Researcher: The target is the bacterial 3-hydroxyacyl-[acyl-carrier-protein] dehydratase FabZ: MPLNGNPLQFQDIQSILPHRYPCLLVDRVLAAGTCVAEGRLSAIKNVTANDPALWPAGGAFPGVLMVEALAQSTGLLAHYFLGALQEGEHYYFAAIQRARFYRAAHPGDRVHLAVTFVRKRGAIARFRGLATVDGRRICCADFMCARK

The starting minibinder is: SFFSEDEDEDDENNYAELEIGIAKVKEGGELITVAYARYRVKKGNKLTEIIFISKDPAKLFNTDTKLSLEDIIEIAEQADEDAPYSEIVIDLD

Here is the predicted structure of the unmutated complex.
Amino acid sequence: MPLNGNPLQFQDIQSILPHRYPCLLVDRVLAAGTCVAEGRLSAIKNVTANDPALWPAGGAFPGVLMVEALAQSTGLLAHYFLGALQEGEHYYFAAIQRARFYRAAHPGDRVHLAVTFVRKRGAIARFRGLATVDGRRICCADFMCARK
Amino acid sequence: SFFSEDEDEDDENNYAELEIGIAKVKEGGELITVAYARYRVKKGNKLTEIIFISKDPAKLFNTDTKLSLEDIIEIAEQADEDAPYSEIVIDLD
């Protein structure tokens, strides 16, 4: 899937990730902020009023699902940066070592999901994710993924 | 590192953090290995830690005792009444 200055559309994301509604949380990959050769990817999650995750609490998108959106964005980056998976290979999260939650996203928010490769040792690759709305942090997390 | 200086000023003093790890603790004069899930809730100068431990890592993810992040924050708000630091340890064994 080339990133020729055009953002990845939803169907392109579906061709790479196995997730589907309601589990697929990444709406779009942006050309701005994405440089796979440098191990960076930017993506979008739009929080809508009809999102089932908002019920019945009155409209805050759960922080743990935002971390999941960062994890899915990490999977997209790993696909491009570490090479496409061979037949039968999958990325497995070895652990979320740490996650921090600053504020909630609400209906109408356009969440920017920024994920960055940190380093790889053997089969373990480390990534970092940051979710923001209008430049203010929603949450961030450290990921360790394995390729098998 | 994950929590570098690129954060907002208020973010250093207002957050909830989850960390999952393994530690050795002393029990009856021996060191034993436990798994832990540590929530840290910081509001201004007050820090509350809520720490789930178990010798069996699978119990950290058991849905029978599952608390949402919002539940954890509510517990932390109630626990910080008179002290700048509070710690609650919950042994799942």

Modeller: All structures and outcomes here are computed predictions, not measurements.

Researcher: The first mutant combines Phe2Met and Leu18Pro. The binder's loop residue Phe2 has no lasting contact, while Leu18, in its first strand, shares a backbone hydrogen bond with target Ala99. What's the likely effect?

Modeller: Likely a large loss in binding, with no reliable bound arrangement. Proline lacks a backbone NH and suits strands poorly, so it probably breaks the pairing, though Phe2Met could contribute.

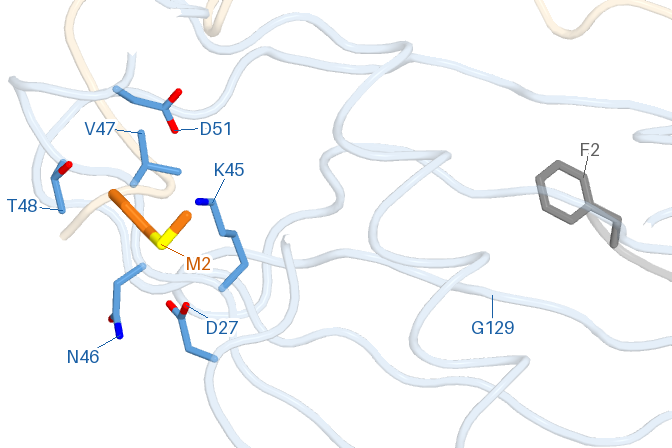
Phe2Met overlaid on the earlier pose, with the old side chain gray, the new one orange and target residues, including Lys45, Asn46 and Val47, blue. Throughout, dashed lines are the polar contacts of just the one model drawn; the description keeps to bonds found in a majority of the models.

Researcher: In that strand, Glu17 lies against target Arg98 and forms a salt bridge with target Arg100, while Glu19 grazes target Gln97. Are Glu17Asn and Glu19Ile together bad news for binding?

Modeller: Yes, very bad news in the prediction, which cannot place the binder confidently. Removing two acids beside the target's arginines plausibly costs electrostatic attraction.

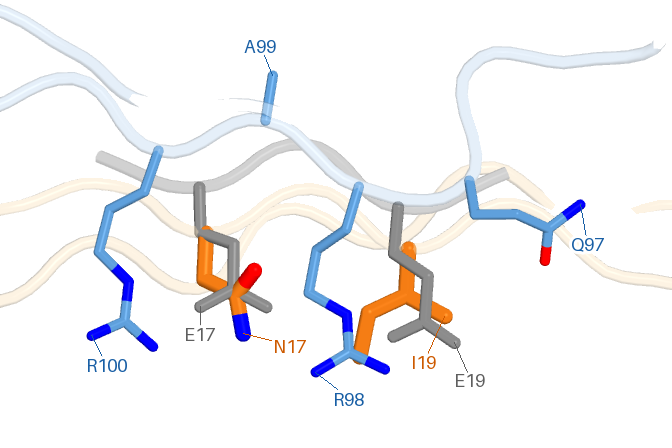
Glu17Asn and Glu19Ile overlaid on the earlier pose, beside target Gln97, Arg98, Ala99 and Arg100.

Researcher: Does Phe2Asp alone, at that loop position without a stable partner, weaken or strengthen the association?

Modeller: It is predicted to do neither, so the start remains the working design. The binder sits differently, but Asp2 finds no partner either.

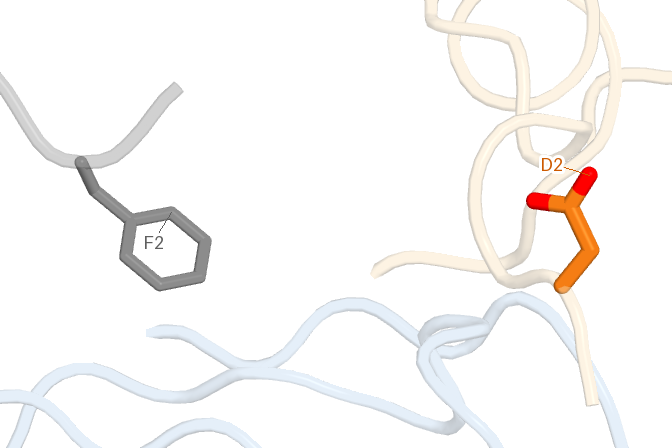
Phe2Asp, with the old binder overlaid on the new pose and no target residue near enough to draw.

Researcher: Also in the binder's loop, Phe3 brushes target Tyr102 and Glu7 has no regular contact. Does binding get worse or better with Phe3Trp and Glu7Asp?

Modeller: Better, the prediction says, and this becomes the working design. Neither new residue holds on to the target, so the contacts don't explain the gain.

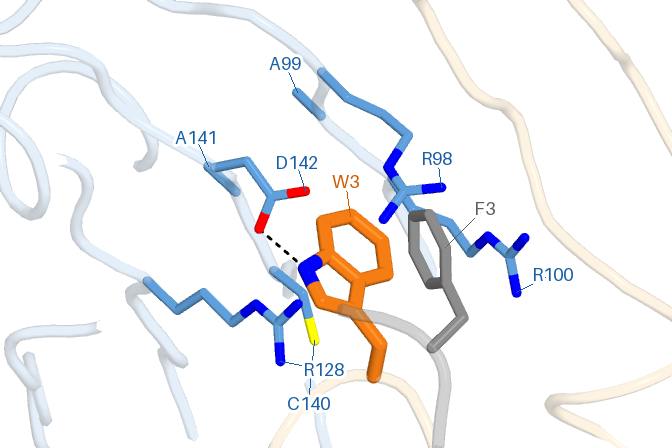
Phe3Trp, with target residues including Arg98, Arg100 and Arg128.

Researcher: The binder's Ala16 pairs its backbone with target Phe101. Before I put Ala16Ile on the order sheet, does it hurt binding?

Modeller: No, it is predicted to help, and it carries forward. Ile16 keeps the hydrogen bond and adds packing against Phe101. The binder resettles, bringing its Leu18 against target Phe101 and its Leu69 against target Gly63. Isoleucine favors strands and probably covers the aromatic ring better than alanine's methyl group can.

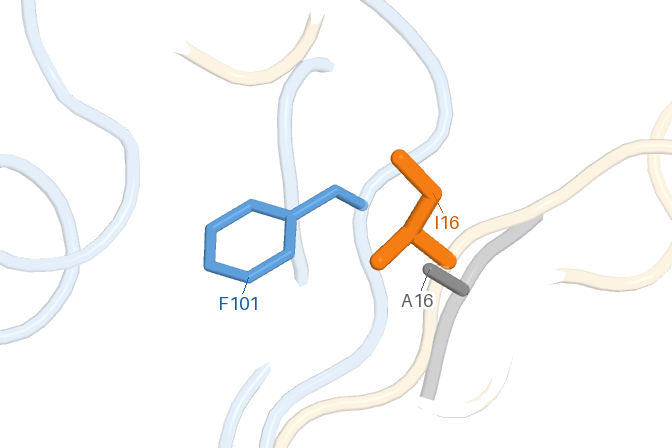
Ala16Ile beside target Phe101.

Researcher: Now Ile16 rests on target Phe101, Glu17 pairs with target Arg100, and Lys66, in the binder's first helix, meets target Pro56. What's the likely effect of Ile16Glu, Glu17Arg and Lys66Arg?

Modeller: A large predicted loss, and no dependable placement of the binder. A charge against Phe101 and an arginine facing Arg100 are both plausible causes, but the three swaps can't be separated.

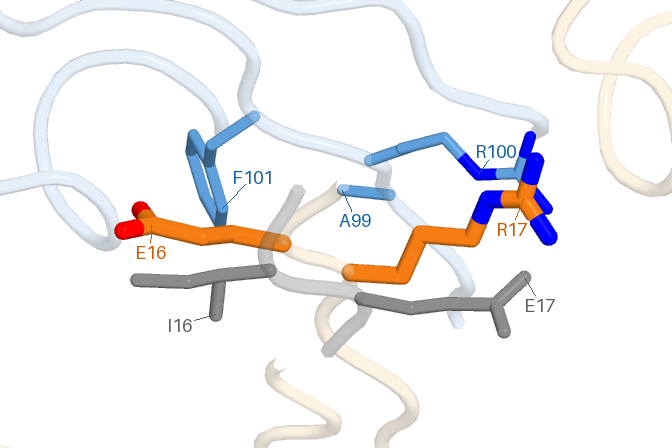
Ile16Glu and Glu17Arg overlaid on the earlier pose, beside target Ala99, Arg100 and Phe101.

Researcher: The binder's strand residue Ile20 only skims target Ala95 and Ile96, and its helix residue Asp64 lies against target Val64. Are Ile20Leu and Asp64Leu bad news?

Modeller: No, they're good news for predicted binding, and both join the working design. Leu20 makes a backbone hydrogen bond with target Gln97, extending the strand pairing. Leu64 still meets the target's valine, now with a matching nonpolar side chain. Either swap could account for the gain.

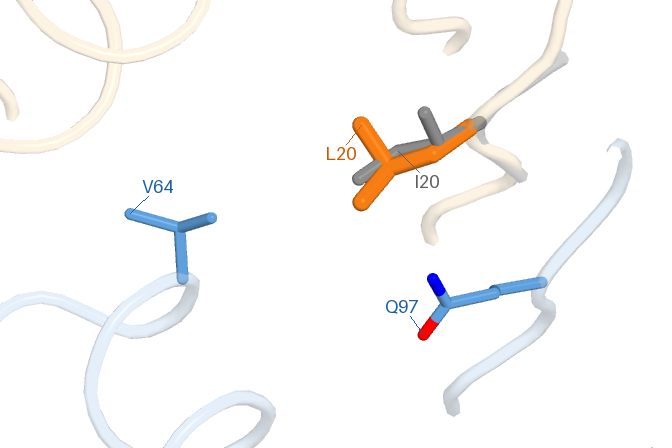
Ile20Leu with target Val64 and Gln97.

Researcher: The binder's loop residue Asp8 just reaches target Arg137. Does Asp8Gln weaken or strengthen the association?

Modeller: Neither, as modelled, so Asp8 stays. Gln8 has no consistent contact, and the one it gives up is probably too marginal to matter.

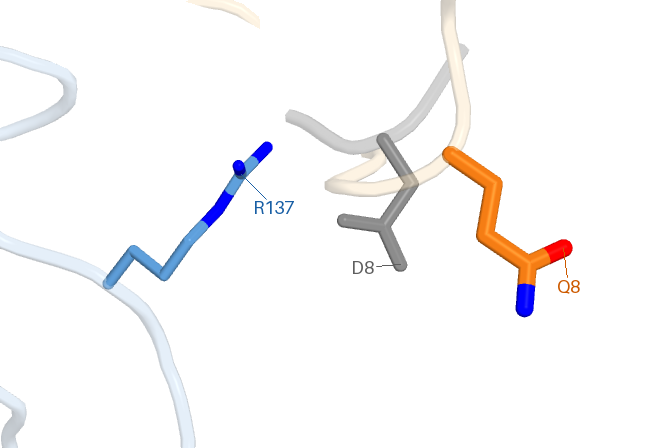
Asp8Gln with target Arg137.

Researcher: In the working design, Phe2 now lies against target Phe101, Tyr102 and Arg103. The binder's Glu19 meets target Ile96 and forms a salt bridge with target Arg98, and its Thr65 sits on target Val64 and Leu65. Is binding worse or better with Phe2Leu, Glu19Asp and Thr65Ser?

Modeller: Most likely neither, by the prediction, and none is kept. Leu2 disengages, Asp19 makes only glancing contacts, Ser65 retains just target Leu65, and Leu20 loses its backbone bond. However, Glu17 picks up the salt bridge to target Arg98 and binder Phe61 reaches target Leu65, which may compensate.

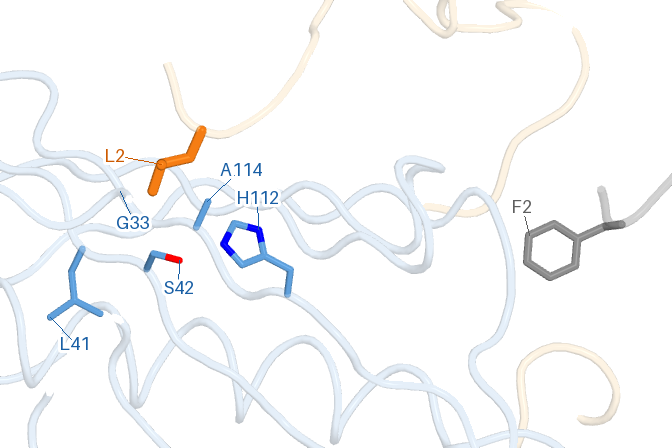
Phe2Leu, with the old binder overlaid on the new pose, near target residues including Leu41, Ser42 and His112.

Researcher: On the binder's helix, Thr65 touches target Val64 and Leu65, and Lys66 touches target Pro56. Before I order Thr65Ile with Lys66Trp, do they hurt binding?

Modeller: Yes, predicted binding suffers. Ile65 keeps only target Leu65, and Trp66 lies against target Trp55 instead of Pro56. The larger side chains may fit this surface less well despite being more hydrophobic.

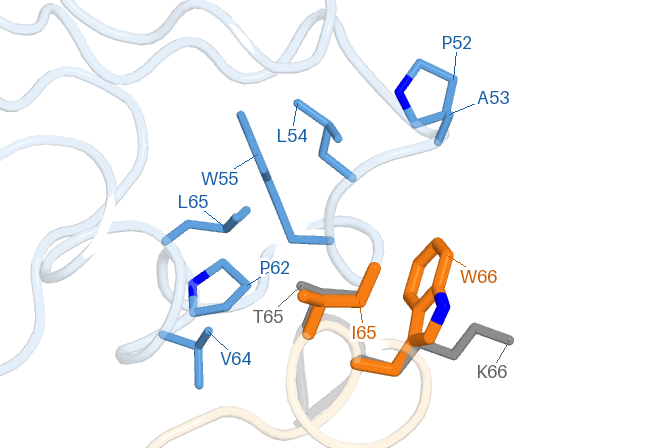
Thr65Ile and Lys66Trp, with target residues including Trp55, Val64 and Leu65.

Researcher: The binder's Trp3 and Ser4 in the loop, and Ile22 in the strand, all lack lasting contacts. What's the likely effect of Trp3Phe, Ser4Asp and Ile22Arg?

Modeller: A predicted gain, and all three carry forward. Phe3 and Asp4 stay unengaged, while Arg22 grazes target Phe93 and Ala95. The binder repositions, so its Asp10 and Glu12 form salt bridges with target Arg100, and Asp10 hydrogen-bonds to target Tyr102. The benefit may therefore be indirect, and no single swap can claim it.

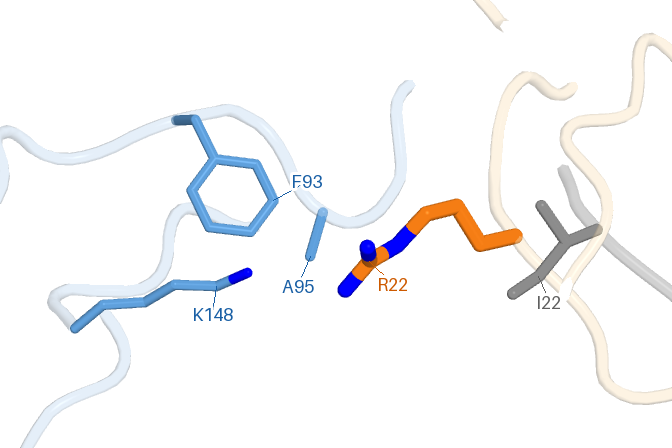
Ile22Arg with target Phe93, Ala95 and Lys148.

Researcher: The binder's Asp10 now links to target Arg100, Arg137 and Tyr102, while its Asp8 brushes Arg137. Are Asp8Lys and Asp10Leu bad news?

Modeller: Yes, binding is expected to weaken. Leu10 loses those links and Lys8 only skims target Tyr102. The binder's Glu9 takes up target Tyr102 and Arg137, and its Gly21 gains a backbone bond to target Ala95, but that apparently cannot offset a less acidic loop facing arginines.

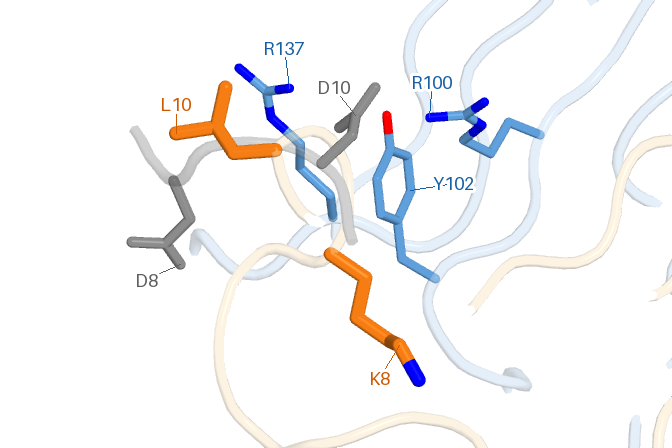
Asp10Leu and Asp8Lys with target Arg100, Tyr102 and Arg137.

Researcher: In the binder's strand, Tyr15 leans on target Arg100, and Arg22 lightly touches target Phe93 and Ala95. Do Tyr15Gly and Arg22Gln weaken or strengthen the association?

Modeller: Neither, in the prediction, and the working design stands. Both positions lose contact, and Asp10 loses its salt bridges and hydrogen bond. The contacts don't explain this tolerance, which cautions against treating Asp10's links as essential.

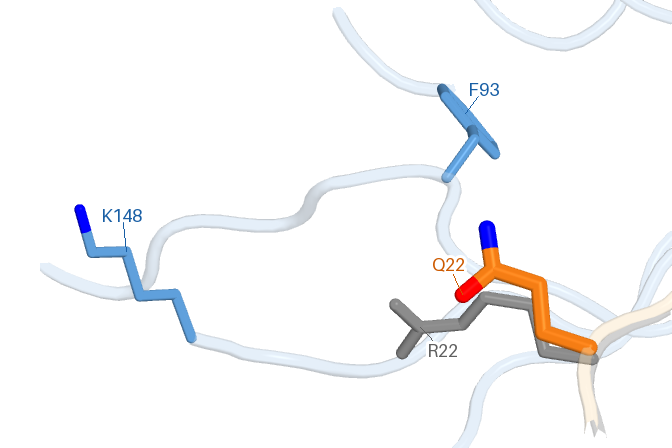
Arg22Gln with target Phe93 and Lys148.

Researcher: The binder's Thr65 still rests on target Val64 and Leu65, while its Lys66 now only grazes target Pro56. Does binding get worse or better with Thr65Phe and Lys66Val?

Modeller: Much worse, as computed. Phe65 keeps both neighbors and adds target Leu17 and Pro18, and Val66 settles against target Pro56. But the binder moves, and its loop trades Asp10's links for others, including Asp6 to target Arg136. The bulky ring may push the binder out of a better fit, so extra contacts needn't mean improvement.

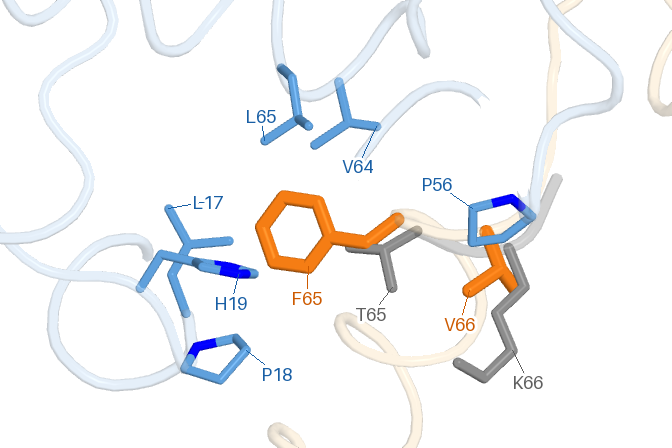
Thr65Phe and Lys66Val, with the old binder overlaid on the new pose, near target Leu17, Pro18, Pro56, Val64 and Leu65.

Researcher: The binder's Phe2 is currently unengaged, Glu17 pairs with target Arg100, and Glu19 meets target Ile96 and Arg98. Before I order Phe2Leu, Glu17Ser and Glu19Asp, do they hurt?

Modeller: Yes, predicted binding suffers badly. Leu2 stays unengaged, Ser17 only brushes target Ala99 and Arg100, and Asp19 hydrogen-bonds to the backbone of target Arg98, so both salt bridges go. Leu20's backbone bond slips from target Gln97 to Ile96. Phe2Leu and Glu19Asp are tolerated in the earlier mutant that retains Glu17, which suggests that losing both glutamates is the problem, though the backgrounds differ.

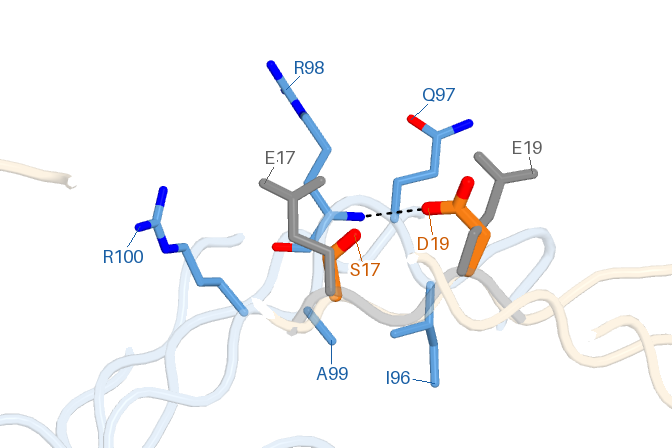
Glu19Asp and Glu17Ser beside the target stretch from Ile96 to Arg100.

Researcher: The binder's Leu20 lies against target Gln97 and pairs with its backbone. What's the likely effect of Leu20Asn?

Modeller: A large predicted loss. Asn20 gives up Gln97 and merely skims target Ala95 and Ile96. The binder shifts, and its loop exchanges Asp10's links for contacts with target Tyr102 and Arg103 through Asp8 and Asp11. A small polar side chain probably seats this part of the strand poorly.

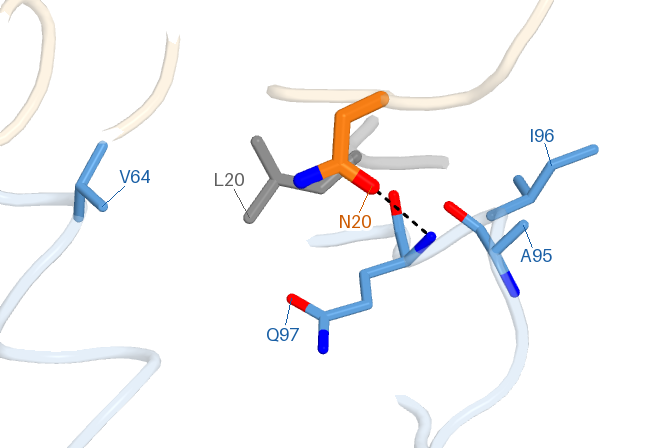
Leu20Asn with target Val64, Ala95, Ile96 and Gln97.

Researcher: Starting from the same contacts with target Gln97, does Leu20Ile weaken or strengthen the association?

Modeller: It is predicted to weaken it greatly. Ile20 keeps the backbone bond but no longer packs against Gln97. Elsewhere, Asp10 loses its salt bridge to target Arg100, Glu19 its packing against target Arg98, and Phe61 its contact with target Glu68. Hydrophobicity and the hydrogen bond seem insufficient without leucine's shape, which branches farther from the backbone.

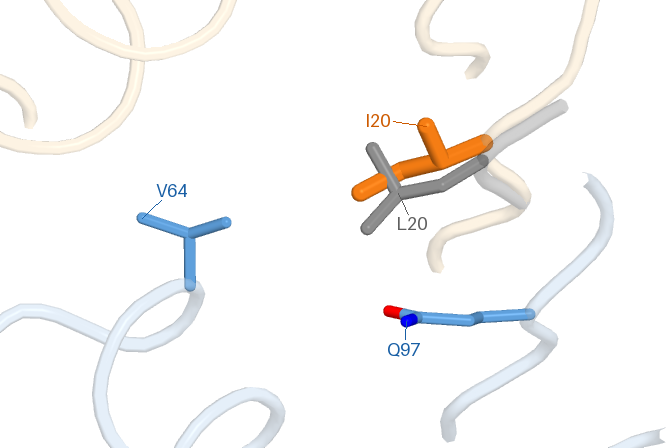
Leu20Ile with target Val64 and Gln97.

Researcher: Which design comes out best overall?

Modeller: The one carrying Ser4Asp, Glu7Asp, Ala16Ile, Ile20Leu, Ile22Arg and Asp64Leu. Its interface is confidently modelled, and it is predicted to bind far better than the start: SFFDEDDDEDDENNYIELELGRAKVKEGGELITVAYARYRVKKGNKLTEIIFISKDPAKLFNTLTKLSLEDIIEIAEQADEDAPYSEIVIDLD

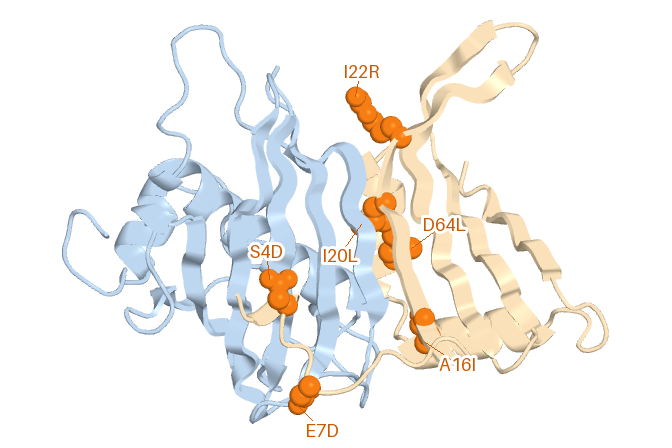
The final complex, with the target pale blue, the binder pale orange and side chains that differ from the start as orange spheres.

Researcher: What does this target want from a binder?

Modeller: The predictions favor a strand whose positions 16, 18 and 20 pair with the backbones of target Phe101, Ala99 and Gln97. They favor Ile16 and Leu18 covering the target's Phe101 ring, leucine specifically at 20, and glutamates at 17 and 19 facing target Arg100 and Arg98. An acidic loop near target Arg100 and Arg137 appears helpful, though its exact contacts vary.

From the binder's helices, Phe61, Leu64 and a small residue at 65 cover the patch around target Val64 and Leu65, while binder Leu69 meets target Gly63 and Phe101. The predictions disfavor asparagine or isoleucine at 20. Judging from combined swaps, they also argue against proline in the strand, a charge at 16 with arginine at 17, losing both glutamates, and bulky hydrophobic replacements across 65 and 66.